# Nanobody design review: a YwqH-like protein target

The target was a YwqH-like family protein from Bacillaceae.

Target sequence: MSYLNTLYARRNRVSNQLHQTRQQHATASDEVSRLSTAVSNLQSAVSDLRSSKSKIDKLTIQASSWKGEKESTFSNRYSSYQSAVNRYSNKADDAKECMEDDLRRAEERRQSLAANISNLQWSINSLDNQIRWERMSQQKG

Starting nanobody, numbered sequentially along the chain: QVQLVESGGGLVQVGGSLRLSCVVSGSNSGFGTMGWYRQAPGKRREMVADIDFLGDPVYAGSVKGRFTISRDNAKKTSYLQMNNVKPEDTGVYYCRLMAPPPYWGQGTQVTVSS

Structure prediction before any mutation:
């Protein structure tokens, strides 16, 4: 009886761990989904910014159309615009790299949890066989 | 194909220590309870210890307090640390993986000498 009681206790513990691990896997899967969406949204925002900048840059201002102080004022304002866009783009790229690192770690955790679920299911199958064999042995003896 | 490879057996003095290892190899096999069994000459094979996937050990009364079973799931390895060995610990030690079907290792001889 004591070994059979041990097998039942092991099965209950593995079953509880399987339930808990499935919940953790669902949470990790949600995190992967949210981070993947955030990276995609950030990539799209940066792409949109670069497209808009390209359109503005194609609006070429010829020097003969802008003389004196008005040309100098425009050049200073345009340079300030270019600096602001570059700073924003660089910050967005840095943020994207951080999110990609977080996404990689979240996916590794999700995959580890999936592997644990598979192993826990296998362990329950093994314990069920052990319980069956132990019950048969005790009934004969 | 699942294979169990035992190592660490040999000659040990009474009161000494010995560590047995069992590595499970094979693709995609599940990981159930791992156990150590032994068979002395002229006797039936008996359970020494086993350990479930979550690390819960069970020991035969004759080895409790002297032997320690452990496992490393990342390495698919079970260990049996044998301390304060006695002459009655002499025998062939077999690793077992409780899977459908159960698997046995080839055995490793442990001989305790005075």

All structures and binding changes described here were predicted by computer, not measured in the lab.

## Round 1: Thr33Gly

Thr33Gly, in the binder's CDR1, was evaluated for its effect on binding, and the prediction was unfavorable. The threonine had only grazed target Arg10, Ser126, Leu127 and Gln130, yet the glycine variant could not be placed reliably on the target. Threonine's small, branched side chain may have helped shape the loop. The starting sequence remained the working design.

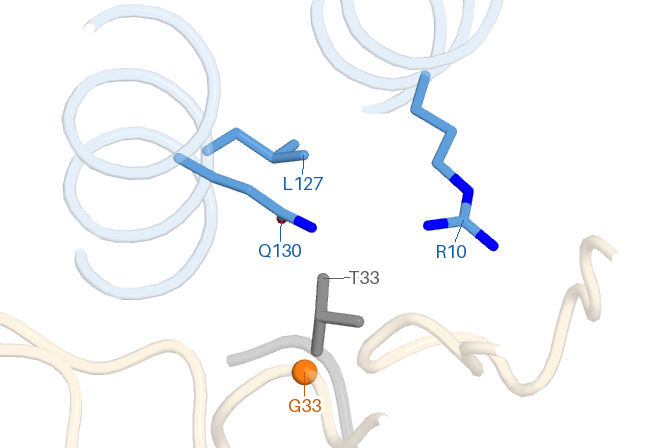
Thr33Gly near target Arg10, Leu127 and Gln130, with the old side chain gray, the new one orange and target residues blue. Only one of the repeated predictions is pictured each time, with dashes for its possible hydrogen bonds; some don't hold up in repeat predictions, and the text doesn't count them.

## Round 2: Val58Trp

Versus the working design, Val58Trp in CDR2 was predicted to bind better. Valine had rested against target Tyr3. Tryptophan kept that contact and reached target Thr6, while binder Asp50 also settled against Tyr3. The broad indole ring probably covered more of this end of the helix. The mutation was carried forward.

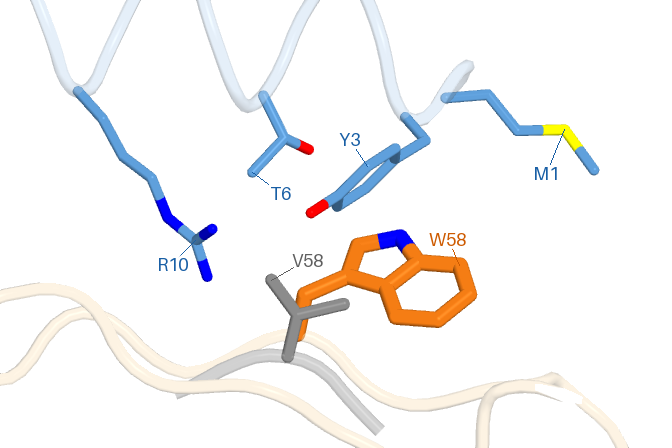
Val58Trp with target Met1, Tyr3, Thr6 and Arg10.

## Round 3: Ile51Glu

The binder bearing Ile51Glu was expected to stick less well than the working design. Both side chains made only marginal contact with target Arg10. Binder Asp52 gained a salt bridge to that arginine, but binder Phe53 lost target Asn119 and Leu120, and binder Leu54 lost target Val14. Position 51 usually faces a nanobody's core, so a charge there may have unsettled CDR2. The mutation was dropped.

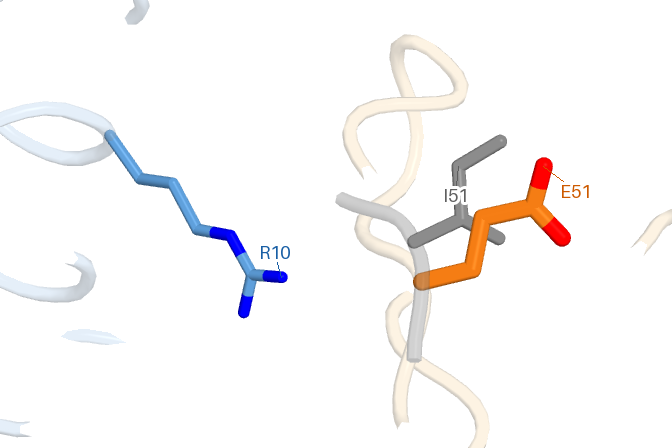
Ile51Glu beside target Arg10.

## Round 4: Asp50Glu, Pro57Met and Ala99Asp

When Asp50Glu, Pro57Met and Ala99Asp were applied, predicted binding weakened sharply, and no dependable docking emerged. Binder Asp50 had hydrogen-bonded to target Tyr3 and formed a salt bridge with Arg10. Binder Pro57 had skimmed Arg10, and Ala99 had lain against target Trp122. A longer acid, a loosened backbone or a charge beside the indole could each have been responsible. None was kept.

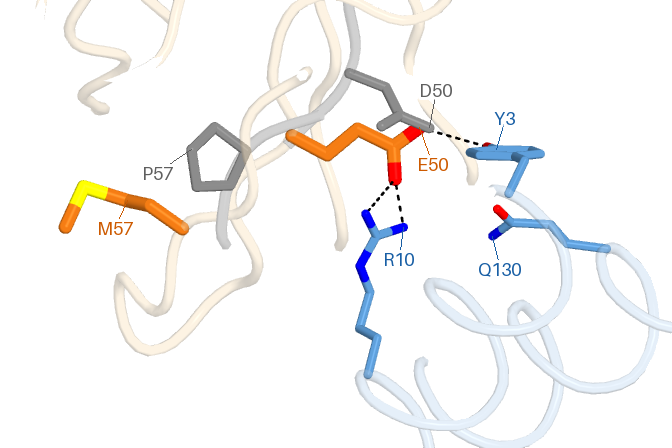
Asp50Glu and Pro57Met with target Tyr3, Arg10 and Gln130.

## Round 5: Ile51Asp, Asp56Glu and Ala99Met

Ile51Asp, Asp56Glu and Ala99Met together were a large predicted regression, leaving the binder's position uncertain. Binder Asp56 had touched target Arg10 and Arg13, holding Arg10 through a salt bridge and a backbone hydrogen bond. Glutamate preserved the charge but lengthened its reach. The variant also put an acid at 51 and added bulk where alanine had met target Trp122, so the cause was unresolved. All were discarded.

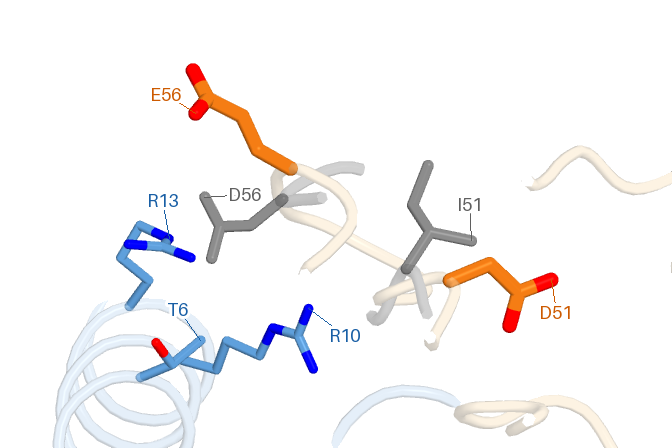
Asp56Glu and Ile51Asp with target Thr6, Arg10 and Arg13.

## Round 6: Gly30Ser

For Gly30Ser in CDR1, the computed verdict was neutral. Serine, like glycine, only brushed target Trp122. Binder Thr33 picked up target Gln130 and binder Phe53 picked up Ser123, while binder Leu54 let go of target Gln17. This peripheral position seemed to tolerate a small side chain without profiting from it, and Gly30 stayed.

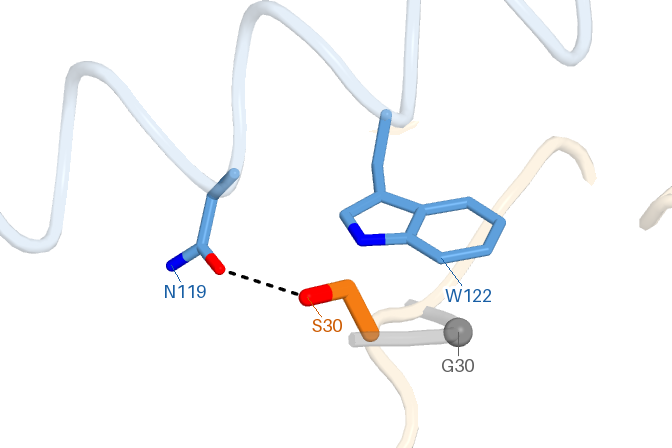
Gly30Ser near target Asn119 and Trp122.

## Round 7: Asp52Leu, Phe53Tyr and Asp56Tyr

Against the working design, the combination of Asp52Leu, Phe53Tyr and Asp56Tyr was predicted to bind far worse, with no trustworthy model of the complex. Both binder aspartates had contacted target Arg10, and Phe53 had leaned on target Asn119 and Leu120. Stripping negative charge from beside the arginine was a plausible cause, although the added hydroxyl at 53 could not be excluded. The set was rejected.

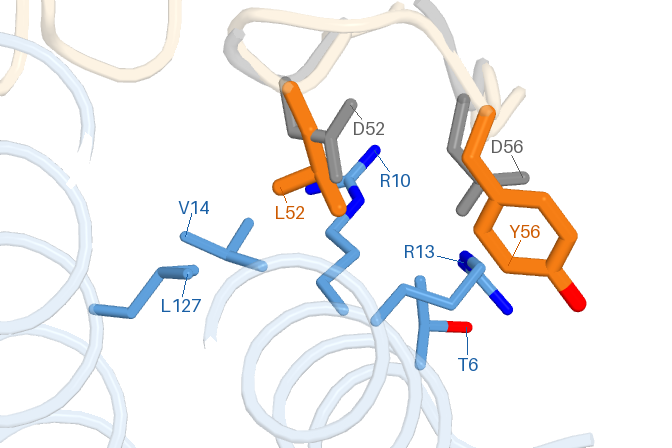
Asp56Tyr and Asp52Leu, laid onto the earlier design's pose, with target Arg10, Arg13, Val14 and Leu127.

## Round 8: Gly32Asn

The binder carrying Gly32Asn in CDR1 was modelled as sticking better than the working design. Glycine had hardly reached target Trp122, whereas asparagine sat against it, probably filling an empty space. Binder Phe31 gained target Leu120, and binder Phe53 traded target Asn119 for Val14. Binder Leu54 lost Val14 and Gln17, evidently an affordable cost. Asn32 joined the working design.

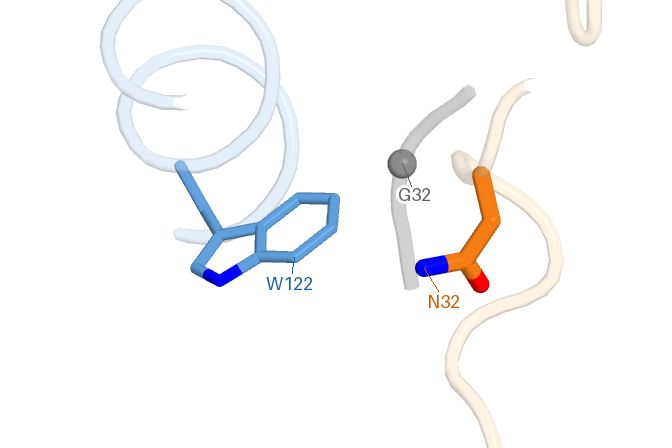
Gly32Asn beside target Trp122.

## Round 9: Asn32Gly, Phe53Leu and Trp58Val

With Asn32Gly, Phe53Leu and Trp58Val applied, binding was expected to weaken greatly. Glycine gave up close contact with target Trp122. Valine lost tryptophan's hold on target Tyr3 and Thr6 and its hydrogen bond to the Met1 backbone. Leu53 kept target Leu120 and exchanged Val14 for Asn119 and Ser123. Undoing both earlier gains probably accounted for much of the drop, leaving the leucine's effect unknown. The working design stood.

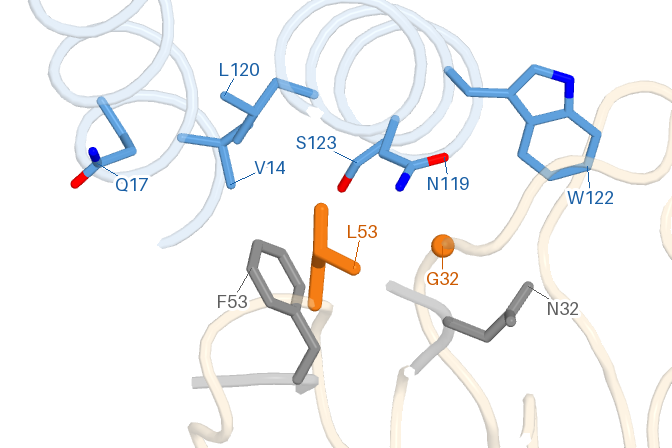
Phe53Leu and Asn32Gly with target Val14, Asn119, Leu120, Trp122 and Ser123.

## Round 10: Phe31Val, Ile51Leu and Asp56Leu

Phe31Val, Ile51Leu and Asp56Leu marked a steep predicted step back, and the variant found no convincing position on the target. Binder Phe31 had covered target Asn119 and Leu120, while Ile51 had made little contact. Leucine at 56 could not reproduce aspartate's salt bridge to target Arg10, a likely liability that this round did not isolate. None was retained.

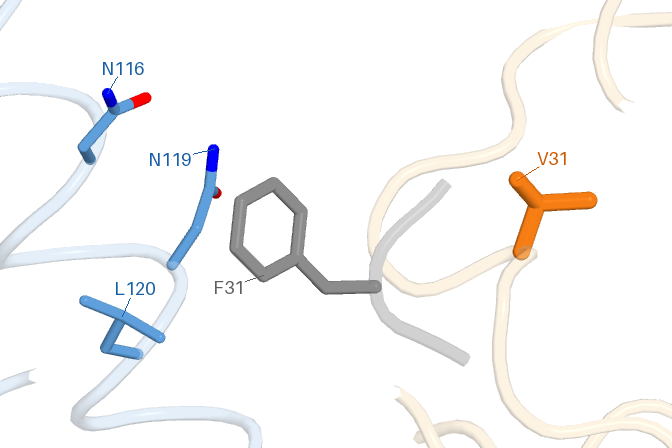
Phe31Val, laid onto the earlier design's pose, with target Asn116, Asn119 and Leu120.

## Round 11: Phe31Leu

Phe31Leu was assessed alone, and its predicted effect on binding was neutral. Leucine maintained the contact with target Leu120 and touched Asn116 in place of Asn119. An aliphatic side chain apparently served this patch about as well as an aromatic ring. The working design kept Phe31 going into the next round.

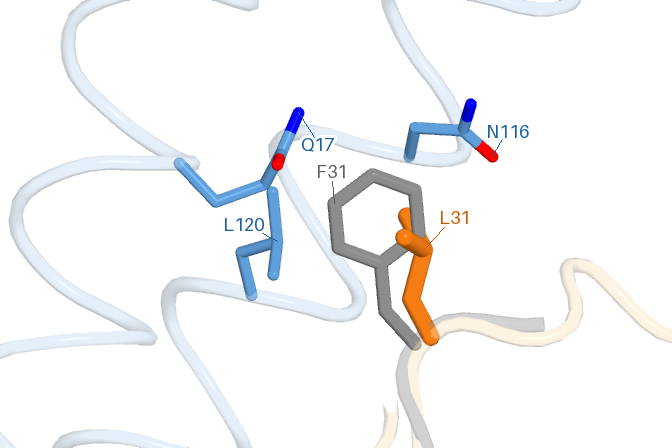
Phe31Leu with target Gln17, Asn116 and Leu120, the old binder laid onto the new pose.

## Round 12: Asp52Leu

Compared with the working design, Asp52Leu was computed to bind worse. Aspartate had formed salt bridges with target Arg10 and Arg13. Leucine still touched Arg10 and reached target Leu127, but the binder shifted. Among other rearrangements, binder Thr33 gained a hydrogen bond to target Gln130, while binder Phe31, Phe53 and Leu54 lost target Leu120, Val14 and Arg13, respectively. Hydrophobic contact seemed a poor substitute for charge pairing here, and Asp52 stayed.

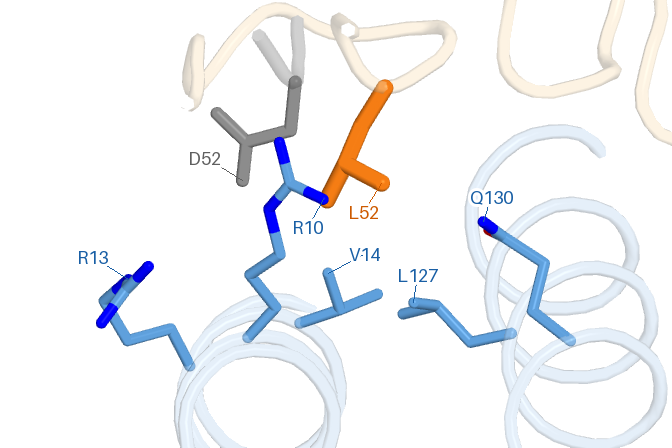
Asp52Leu with target Arg10, Arg13, Val14, Leu127 and Gln130.

## Round 13: Ile51Tyr

The Ile51Tyr binder was predicted to stick far less well than the working design. Tyrosine engaged target Arg10 no more than isoleucine had, but the binder moved. Its Trp58 gained a hydrogen bond to target Thr6, while its Asp56 lost the backbone hydrogen bond with Arg10. Binder Phe31 and Leu54 parted from target Leu120 and Arg13, respectively. As with glutamate, the harm looked indirect, perhaps from a poor fit beneath CDR2. Ile51 was retained.

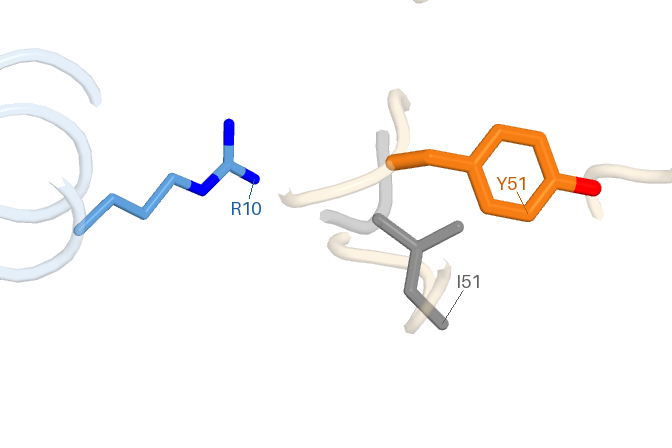
Ile51Tyr beside target Arg10.

## Round 14: Phe31Leu, Phe53Ile and Met98Ala

When Phe31Leu, Phe53Ile and Met98Ala were introduced, predicted binding strengthened. Leu31 left target Leu120 but stayed against Asn119 and added a backbone hydrogen bond to it. Ile53 kept target Leu120 and swapped Val14 for Asn119. Ala98, in CDR3, gave up methionine's contact with target Gln130 and only skimmed Trp122 and Ser126.

Elsewhere, binder Asn32 came against target Ser123 and hydrogen-bonded to Ser126. Binder Leu54 regained target Val14, though binder Pro100 slipped from Trp122. Smaller side chains may have let the loops sit closer to the helix. Phe31Leu alone had been neutral, which pointed to the other mutations or to the combination. All three were carried forward.

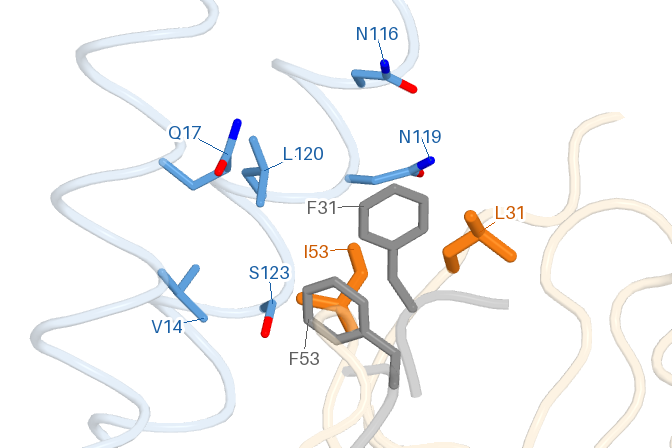
Phe53Ile and Phe31Leu with target Val14, Asn116, Asn119, Leu120 and Ser123.

## Round 15: Pro100Ile

Pro100Ile in CDR3 brought essentially no predicted change from the working design. Proline had lain at the fringe of target Trp122, Ser126 and Asn129, and isoleucine made firmer contact with Asn129. A hydrocarbon against a polar amide at the interface edge probably offered little. The mutation was not adopted.

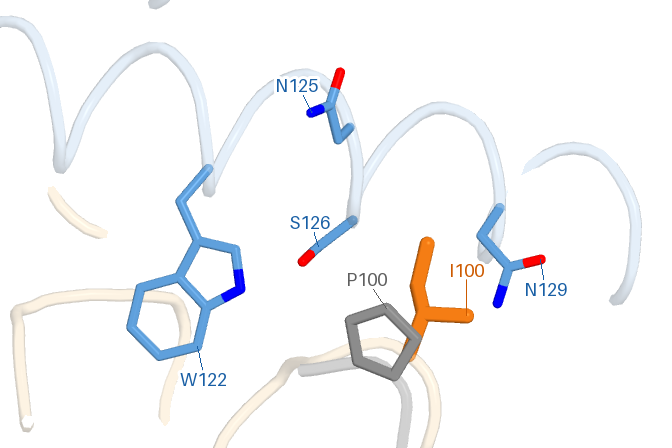
Pro100Ile with target Trp122, Asn125, Ser126 and Asn129.

## Round 16: Asn32Ile, Asp50Ile and Asp52Gln

Asn32Ile, Asp50Ile and Asp52Gln were evaluated together, and the prediction was strongly unfavorable, with no reliable binding arrangement. Binder Asn32 had hydrogen-bonded to target Ser123 and Ser126, which an isoleucine side chain could not do. Both aspartates had formed salt bridges with target Arg10, and both replacements were uncharged. Any of these losses could have mattered, and the variant was set aside.

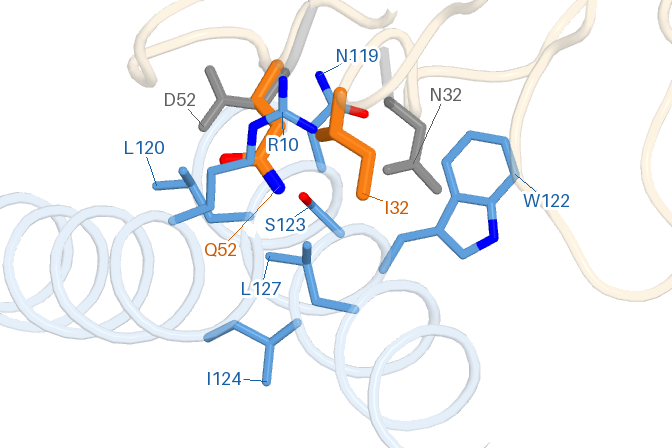
Asn32Ile and Asp52Gln, laid onto the earlier design's pose, with target Arg10, Trp122, Ser123 and Leu127.

## Round 17: Thr33Asn

Versus the working design, Thr33Asn was expected to bind much worse. Threonine had lightly touched target Arg10 and Ser123. Asparagine made a hydrogen bond to target Gln130, but binder Asp50 lost its backbone hydrogen bond with Arg10, and binder Leu97 lost target Trp122. Taken with the glycine result, this suggested that threonine's size and shape supported neighboring contacts. Thr33 stayed.

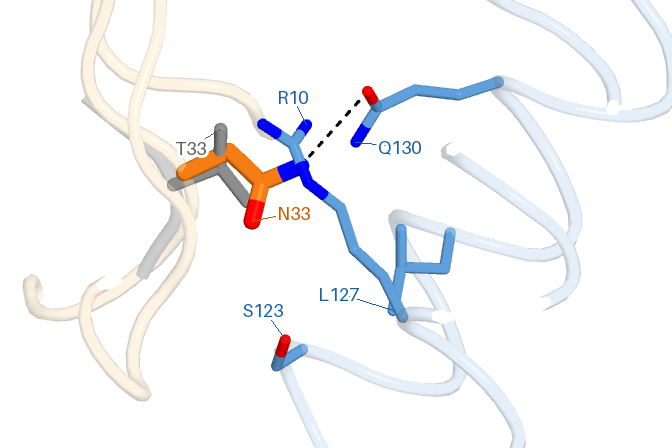
Thr33Asn with target Arg10, Ser123, Leu127 and Gln130.

## Round 18: Asp50Met

The binder bearing Asp50Met was predicted to stick far worse than the working design and could not be docked with any certainty. Aspartate had linked target Tyr3 and Arg10 through hydrogen bonds and a salt bridge. Methionine offered neither the charge nor a strong hydrogen-bond acceptor. The glutamate and isoleucine variants had also fared badly, albeit alongside other mutations, consistent with a need for a short acid. The mutation was rejected.

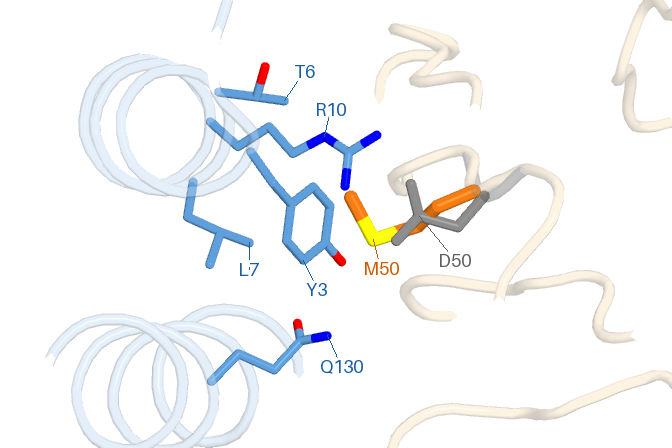
Asp50Met, laid onto the earlier design's pose, with target Tyr3, Thr6, Leu7, Arg10 and Gln130.

## The final design and what the target wants

The best design came from round 14 and carried Phe31Leu, Gly32Asn, Phe53Ile, Val58Trp and Met98Ala. It was predicted to bind far better than the start, with a confidently modelled interface.

Final sequence: QVQLVESGGGLVQVGGSLRLSCVVSGSNSGLNTMGWYRQAPGKRREMVADIDILGDPWYAGSVKGRFTISRDNAKKTSYLQMNNVKPEDTGVYYCRLAAPPPYWGQGTQVTVSS

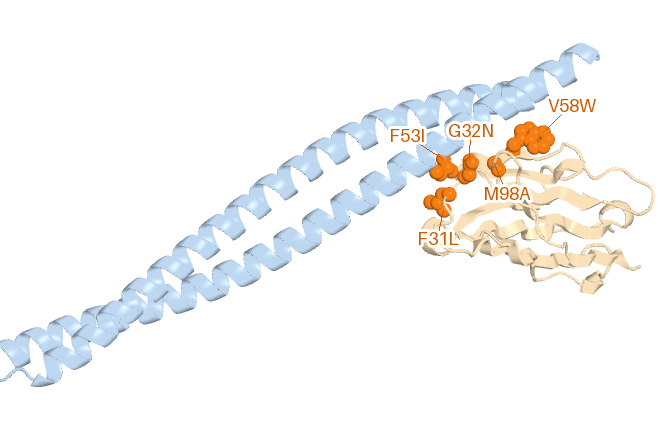
The final complex, with the target pale blue, the binder pale orange and side chains that differ from the start as orange spheres.

The predictions favored short acids at binder positions 50, 52 and 56, gathered around target Arg10, with Asp50 also bonding to Tyr3 and Asp56 to Arg13. Single mutations supported this at 50 and 52, whereas 56 was only changed in combinations.

Around that charged center, they favored a large aromatic at 58 over target Tyr3 and Thr6, and asparagine at 32 against Trp122, Ser123 and Ser126. Hydrophobic side chains completed the modelled interface: binder Met47 at target Tyr3, Leu54 along Arg13, Val14 and Gln17, and Leu97 and Ala99 at Trp122. Leu31 and Ile53, at the target's Asn119 and Leu120 patch, were favored as a set with Ala98.

The predictions argued against removing the acids or replacing binder Thr33 and Ile51, which mattered despite scant direct contact. Mutations at binder positions 30 and 100 offered no gain, and a new hydrogen bond was not worth having when established contacts were lost with it.